User: How does a small helical protein grip a surface where acidic side chains lie beside exposed hydrophobic ones? The target is the bacterial endoribonuclease YbeY, and the design is a 67-residue minibinder.

Target: MKKIIIHSNSDYEVPKKKYCISIVKNILKHQKIKKYDINIIFTSDIYVSDLKKEFFSKDQWTDVIAFPMNVDNNTIEGEIYISMPTAKENAEKYNQKYEKEVARLIIHGSLHLLGYADDTSKQKKEMSNLEEILLNETKWEDLFE

Starting binder: NFSEEILESIYERYLRRAESEEEKRELRELYEEALAKLRRERSERDSLRTIAIVKMQLARLAARANQ

Predicted complex (target, then binder):
Amino acid sequence: MKKIIIHSNSDYEVPKKKYCISIVKNILKHQKIKKYDINIIFTSDIYVSDLKKEFFSKDQWTDVIAFPMNVDNNTIEGEIYISMPTAKENAEKYNQKYEKEVARLIIHGSLHLLGYADDTSKQKKEMSNLEEILLNETKWEDLFE
Amino acid sequence: NFSEEILESIYERYLRRAESEEEKRELRELYEEALAKLRRERSERDSLRTIAIVKMQLARLAARANQ
């Protein structure tokens, strides 16, 4: 199974499907994952963090939720929910290009599906370093073209 | 419809793994009930919540079928 499906229902401009797929495939290639079934969901809902708290019992502020379904170690399956209005607010708050922040969230959610965590300071730093590496391998400037 | 497409994608994943006709029937019943609920819902937030709940129900059903 090799399936990446992009779902969007947002008042905000969403990335072109081919670029979203390209970002995720690059990450899967780095991790040597050959079987996958991934849904990426772009939403106008600003309460994605409330869903994460309800279903994962975590009180974290986030603009992305990853819902993994781990069948085995060589197959990655699940959903990534990305709040576009929250992504836009965060990009403005941290003086980042909106395109770069959305690409970073796609990468962040994908790393969570792969089993990376960000609960400790060490884990957050490791994840941030991976995100920067993977961002530099993408044409995030073209994400909305 | 946005929410219905997501629900269908998740349902097909579980259906693909189902081994018995009883399990397939139970998965379909959960899917159809969820689909009917999505069609009544007016907000994206409620629909995303419904999808998360149904995903957990599908997972629990699949886990029981493998006992």

Reply: It has to cover greasy surface without burying polar groups that lack partners. All structures and binding effects here are computed, not measured. Each mutant is compared with the template, the best design so far, and swaps always name binder residues. Initially, binder helix 1 lies along the target's strands, while helix 3 reaches a target helix.

User: Any binding penalty from E5S, S9N and K55M? E5 grazes target H7, S9 hydrogen-bonds to target N39, and K55 meets target F67 and pairs with its E79.

Reply: Yes, a large predicted penalty. No reliable pose emerges. Losing the lysine's salt bridge may matter, but the swaps cannot be separated.

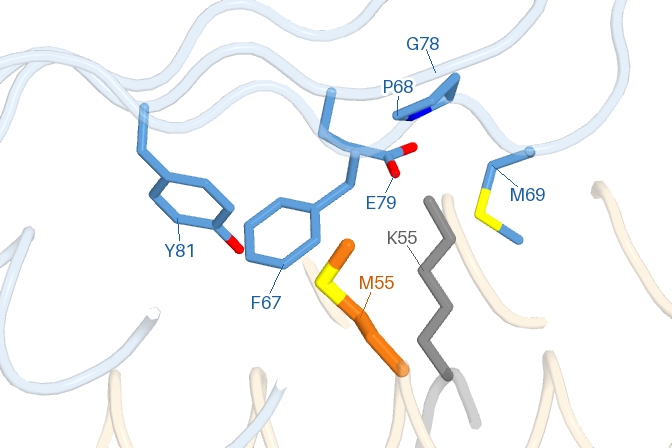
K55M near target F67 and E79, with the old side chain gray, the new one orange and target residues blue. Only one of the repeated predictions is pictured each time, with dashes for its possible hydrogen bonds; the text counts only contacts that most of the models share.

User: Would you expect R16F and R49K to destabilise the complex? R16 pairs with target D37 and E77; R49 pairs with target E54 and rests on its L51 and F55.

Reply: Yes, it is predicted to be greatly destabilised, with no dependable pose. Phenylalanine cannot form salt bridges, and lysine may not match arginine's reach.

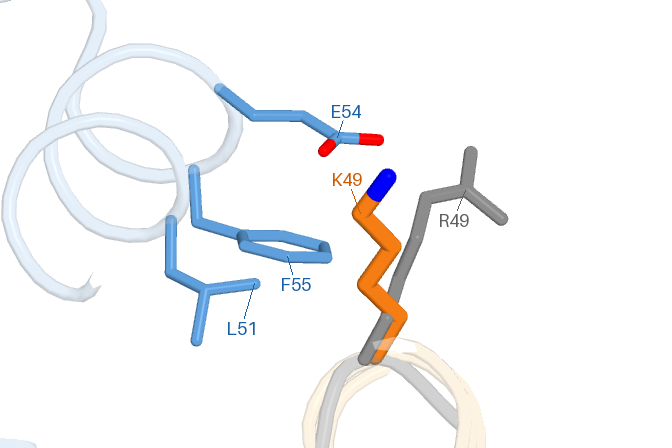
R49K, overlaid on the earlier pose, near target L51, E54 and F55.

User: Is the binder improved by I6F, I10V, Y14R and R17Y? On the target, I6 touches H7 and I41, I10 touches E79, Y14 and R17 touch M69, and R17 pairs with E77.

Reply: It appears not; predicted binding is far worse. The placement is uncertain, perhaps because so much of helix 1's contact face changes shape.

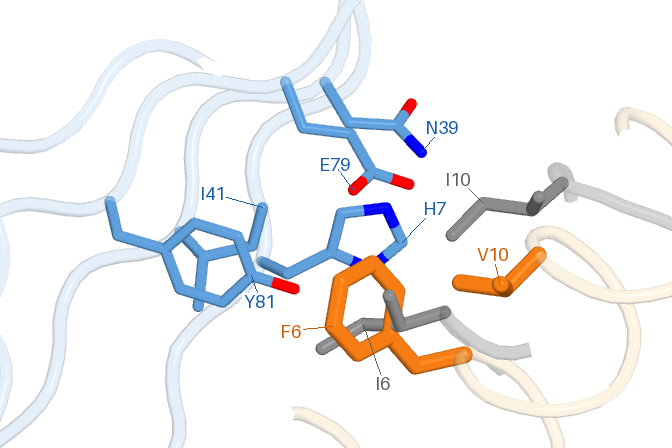
I6F and I10V near target H7, I41 and E79.

User: Do F2K, R13W and K55R reduce affinity? F2 covers target H7, S8, N9 and I41. R13 pairs with target D37 and E79, sharing the latter with K55.

Reply: Yes, predicted affinity falls sharply. Without a trustworthy pose, the contacts cannot say why.

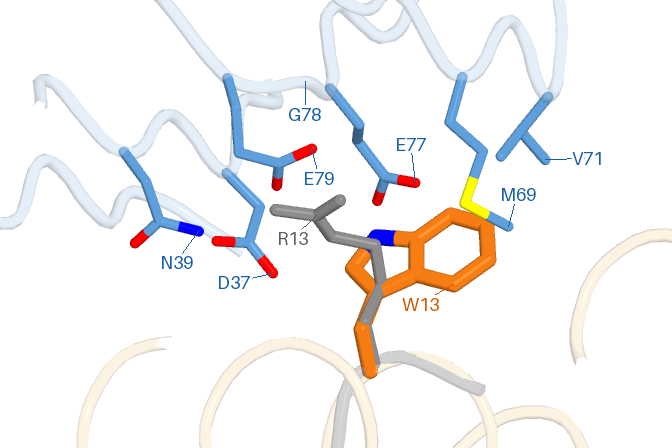
R13W, overlaid on the earlier pose, near target D37, E77 and E79.

User: Say whether L30V and M56Q hurt or help. L30, in helix 2, has no lasting target contact; M56, in helix 3, leans on target F55.

Reply: They help greatly in the prediction, and this mutant becomes the template. Q56 just brushes target F55 and D59, V30 stays off the interface, and binder R13 now rests against target D37. Glutamine may suit a wet interface edge, or valine may adjust helix packing, but the contacts hardly explain such a gain.

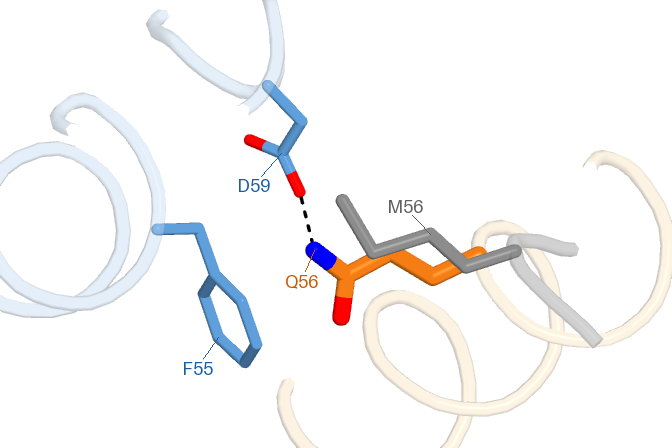
M56Q near target F55 and D59.

User: What's the effect of S9L, R17A and R49Y? S9 hydrogen-bonds to target N39, while R17 and R49 pair with target E77 and E54.

Reply: Negative, and strongly so, as modelled. No pose is convincing, plausibly because none of the replacements can reproduce those polar links.

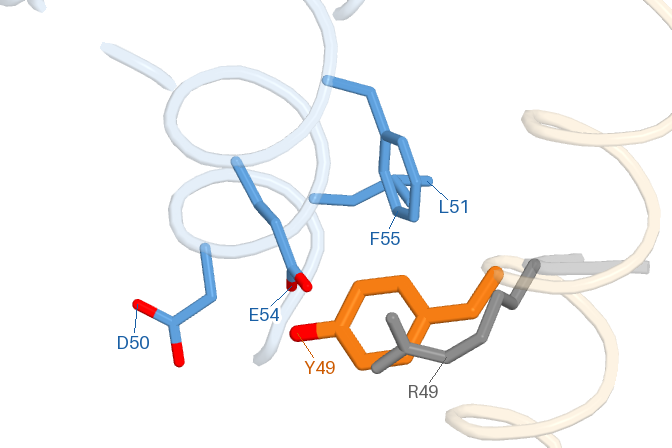
R49Y near target L51, E54 and F55.

User: Any penalty from R13T, R45L and A52M? R13 bonds to target D37's backbone and pairs with target D37 and E79. R45 touches target Y47, and A52 target F55.

Reply: Yes, a heavy computed penalty. M52 reaches target L51, F55, I65, F67 and Y81, and L45 also adds contacts. T13 still hydrogen-bonds to target D37 but loses the backbone bond and salt bridges, which may outweigh the extra packing.

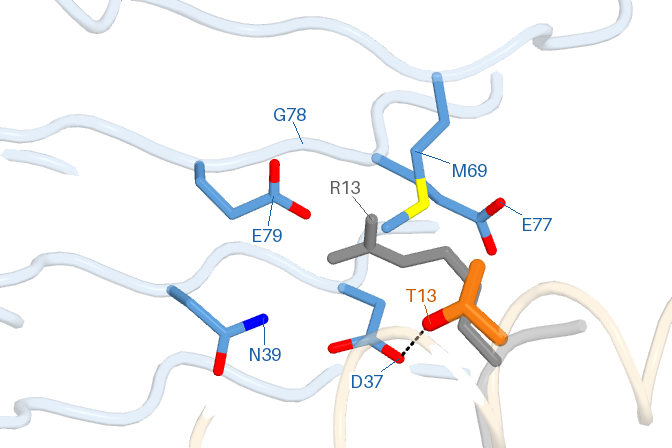
R13T near target D37, M69 and E77.

User: Would you expect E5N, A52F, I53R and R60E to destabilise the complex? A52 and I53 touch target F55, E5 skims target H7, and R60 has no regular partner.

Reply: No, it is predicted to be stabilised, and all four swaps enter the template. F52 nestles among target F55, F56, I65, F67 and Y81. R53 keeps target F55 and adds a salt bridge to its E54, while N5 and E60 gain nothing. Filling a hydrophobic hollow and pairing a charge beside it probably both contribute.

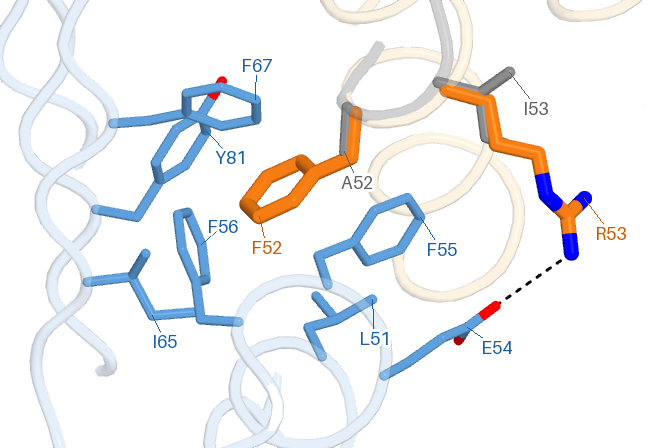
A52F and I53R near target E54, F55, F56, I65, F67 and Y81.

User: Is the binder improved by N5D and K24R? N5 grazes target H7, and K24 sits off the interface in helix 2.

Reply: It appears not; predicted binding hardly changes, so the template stays. Both positions remain peripheral, which probably explains their tolerance.

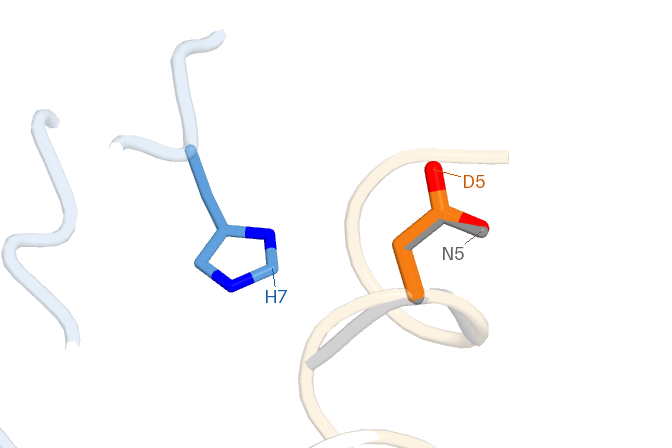
N5D near target H7.

User: Do I51F and R53E reduce affinity? I51 skims target Y81, and R53 engages target E54 and F55.

Reply: Yes, computed affinity drops steeply. F51 gains no packing. E53 still touches target F55 but loses the salt bridge, and likely repels target E54.

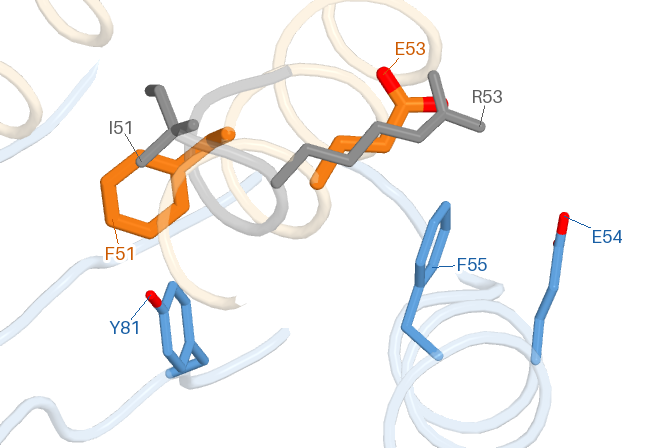
R53E and I51F near target E54, F55 and Y81.

User: Do E44R and F52Y hurt or help? E44 hydrogen-bonds to target N9, T43, S44 and D45, and F52 fills the hollow.

Reply: They are predicted to hurt badly. R44 trades that network for a salt bridge to target D45, and Y52 keeps only target F55 and F67. The lost bonds, or a hydroxyl ill suited to greasy surroundings, could be responsible.

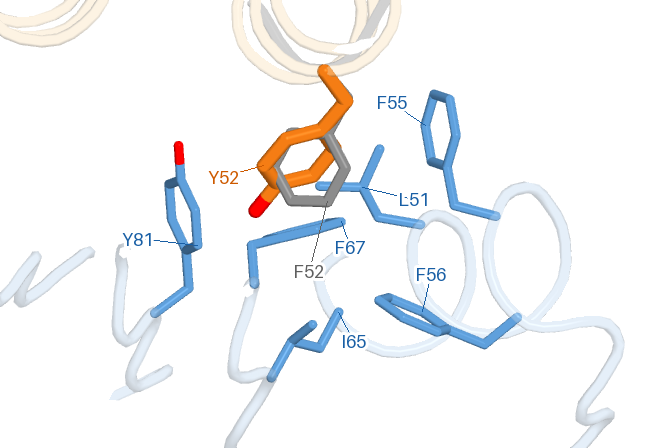
F52Y near target F55, F56, I65, F67 and Y81.

User: What do F2W, E44N, L48E and F52L do? F2 covers the strands around target H7 and I41, E44 holds its network, L48 touches target L51 and Y81, and F52 occupies the hollow.

Reply: Negative, by a wide predicted margin. The binder shifts: E48 takes over bonds to target N9, T43 and S44, N44 turns to target D11, and W2 and L52 cover less. A charge replacing leucine may pull helix 3 out of register.

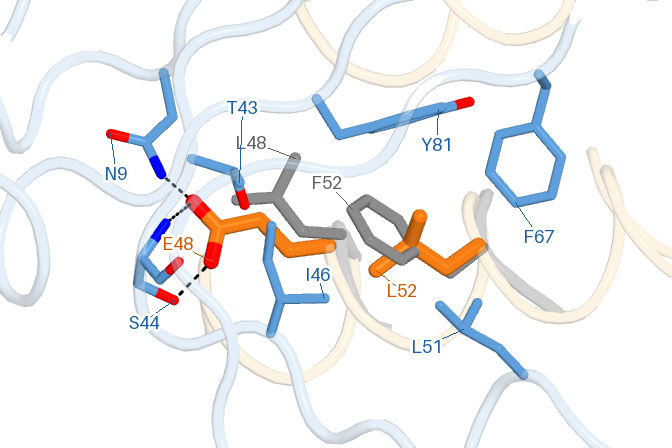
F52L and L48E, with the old binder overlaid on the new pose, near target N9, T43, S44, L51 and Y81.

User: Any penalty from R13F, R49L, K55R and Q56D? R13 grips target D37 and E79, R49 pairs with target E54, K55 bonds to target E79 and F67's backbone, and Q56 touches target F55.

Reply: Yes, a large one is expected. F13 and L49 only pack, R55 keeps its salt bridge without the backbone bond, and D56 stays on target F55. The missing polar links are a likely cause.

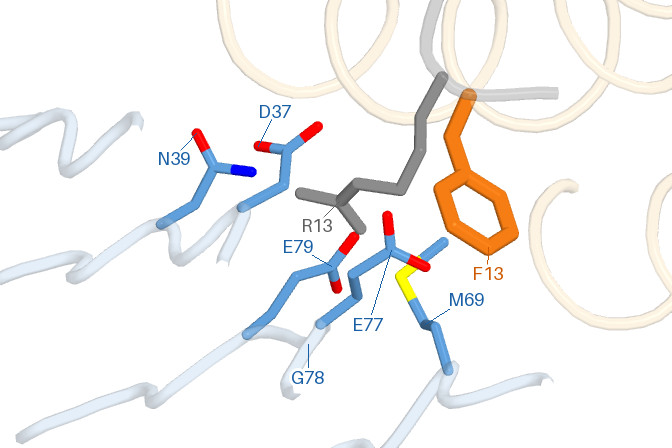
R13F near target D37, M69 and E77.

User: Would you expect R45Y and F52M to destabilise the complex? R45 lies on target D45, Y47 and L51 and pairs with its D50; F52 sits in the hollow.

Reply: No, modelled stability is about level, and the template stands. Y45 replaces the salt bridge with packing, while M52 touches target L51, F55, F67 and Y81. Flexible, nonpolar methionine seems a workable substitute, though the swaps could offset each other.

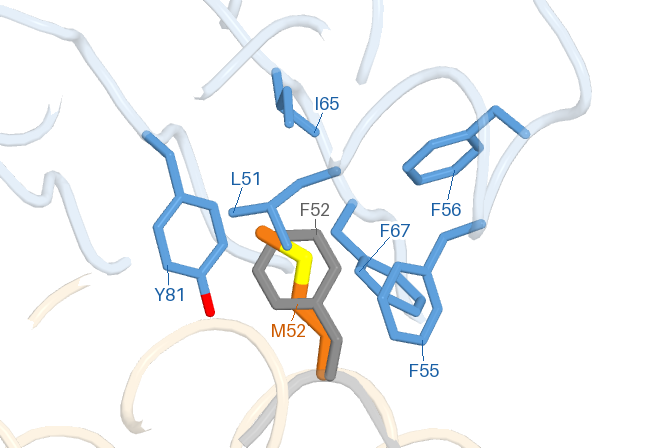
F52M near target L51, F55, F67 and Y81.

User: Is the binder improved by E29A, A59G and A62E? None of the old residues consistently touches the target.

Reply: It appears not; computed binding is similar, and the swaps are dropped. G59 brushes target N70 and E62 hydrogen-bonds to it, but a bond to this loop may do little more than replace water.

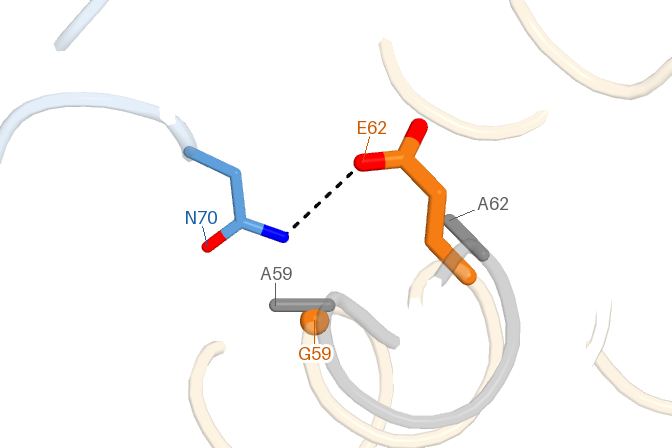
A62E and A59G near target N70.

User: Do F2Y, Y14Q and L48F reduce affinity? F2 covers target H7, S8, N9, I41 and T43; Y14 touches target M69; L48 meets target L51 and Y81.

Reply: Yes, predicted affinity is much lower. Yet Y2 loses only target T43, Q14 keeps its partner, and F48 adds target I41 and T43. The contacts leave this loss unexplained.

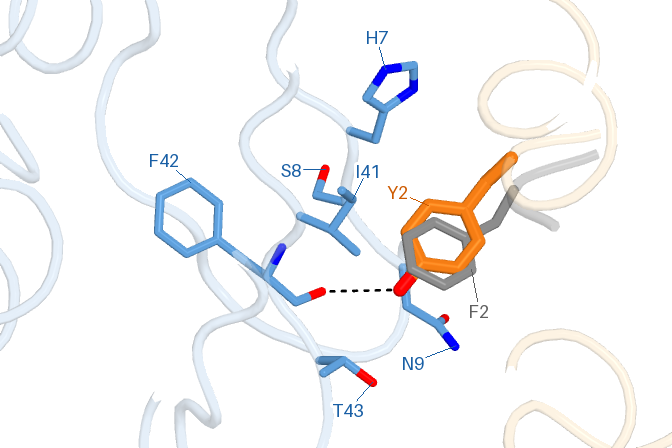
F2Y near target H7, S8, N9 and I41.

User: Say whether R13Q, L58F and N66R hurt or help. R13 has its salt bridges to target D37 and E79, plus the bond to D37's backbone. L58 and N66 lack steady partners.

Reply: They are predicted to help, giving a new template. Q13 gives up the salt bridges but hydrogen-bonds to both side chain and backbone of target D37. Threonine and phenylalanine lack that backbone bond, suggesting it matters more than charge. F58 and R66 stay off the interface, though they could contribute indirectly.

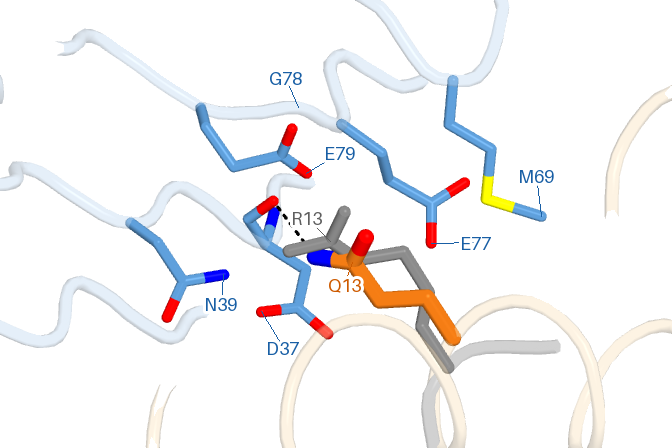
R13Q near target D37, M69 and E79.

User: What's the effect of F2K, Y14F, E44K and L48Y? F2 covers the strands, Y14 touches target M69, E44 bonds to target N9 and S44, and L48 meets target T43, L51 and Y81.

Reply: Negative, with a large predicted loss. K2 retains only target S8, F14 keeps target M69, K44 pairs with target D11, and Y48 bonds to target N9 and T43. The new polar links apparently cannot repay the lost aromatic cover and altered network.

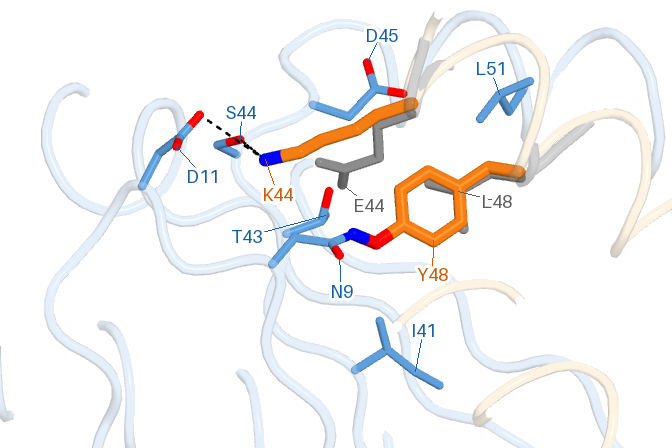
L48Y and E44K near target N9, D11, T43 and S44.

User: Which design comes out best, and what does this target want?

Reply: The best carries E5N, R13Q, L30V, A52F, I53R, M56Q, L58F, R60E and N66R. Its interface is confidently modelled, and its predicted binding is far better than the start's.

Final binder: NFSENILESIYEQYLRRAESEEEKRELREVYEEALAKLRRERSERDSLRTIFRVKQQFAELAARARQ

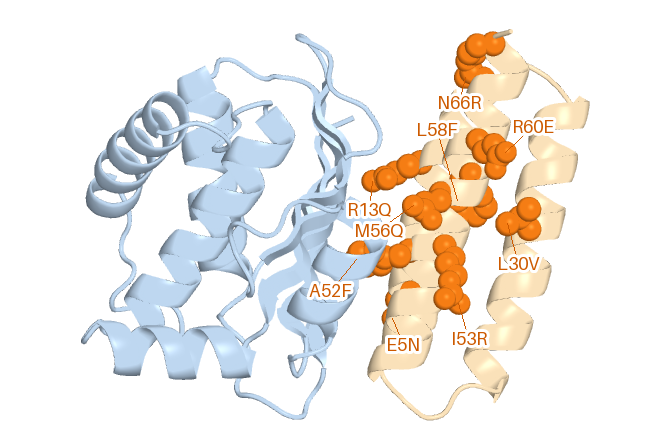
The final complex, with the target pale blue, the binder pale orange and side chains that differ from the start as orange spheres.

On binder helix 3, the predictions favor a large nonpolar residue at 52, phenylalanine or perhaps methionine, with leucine at 48 and a hydrogen-bonding glutamate at 44. Around them, they favor R49 and R53 facing target E54, and K55 facing target E79.

On helix 1, they favor F2 and I6 covering the strands, S9 bonding to target N39, and R16 and R17 meeting target acids. Position 13 does best with a donor that reaches target D37's backbone, such as glutamine.

They disfavor an acid at binder position 53, a positive charge at 44, tyrosine at 52, aromatics at 13, and replacing F2 or L48. Every mutant combines several swaps, so each of these preferences remains an inference.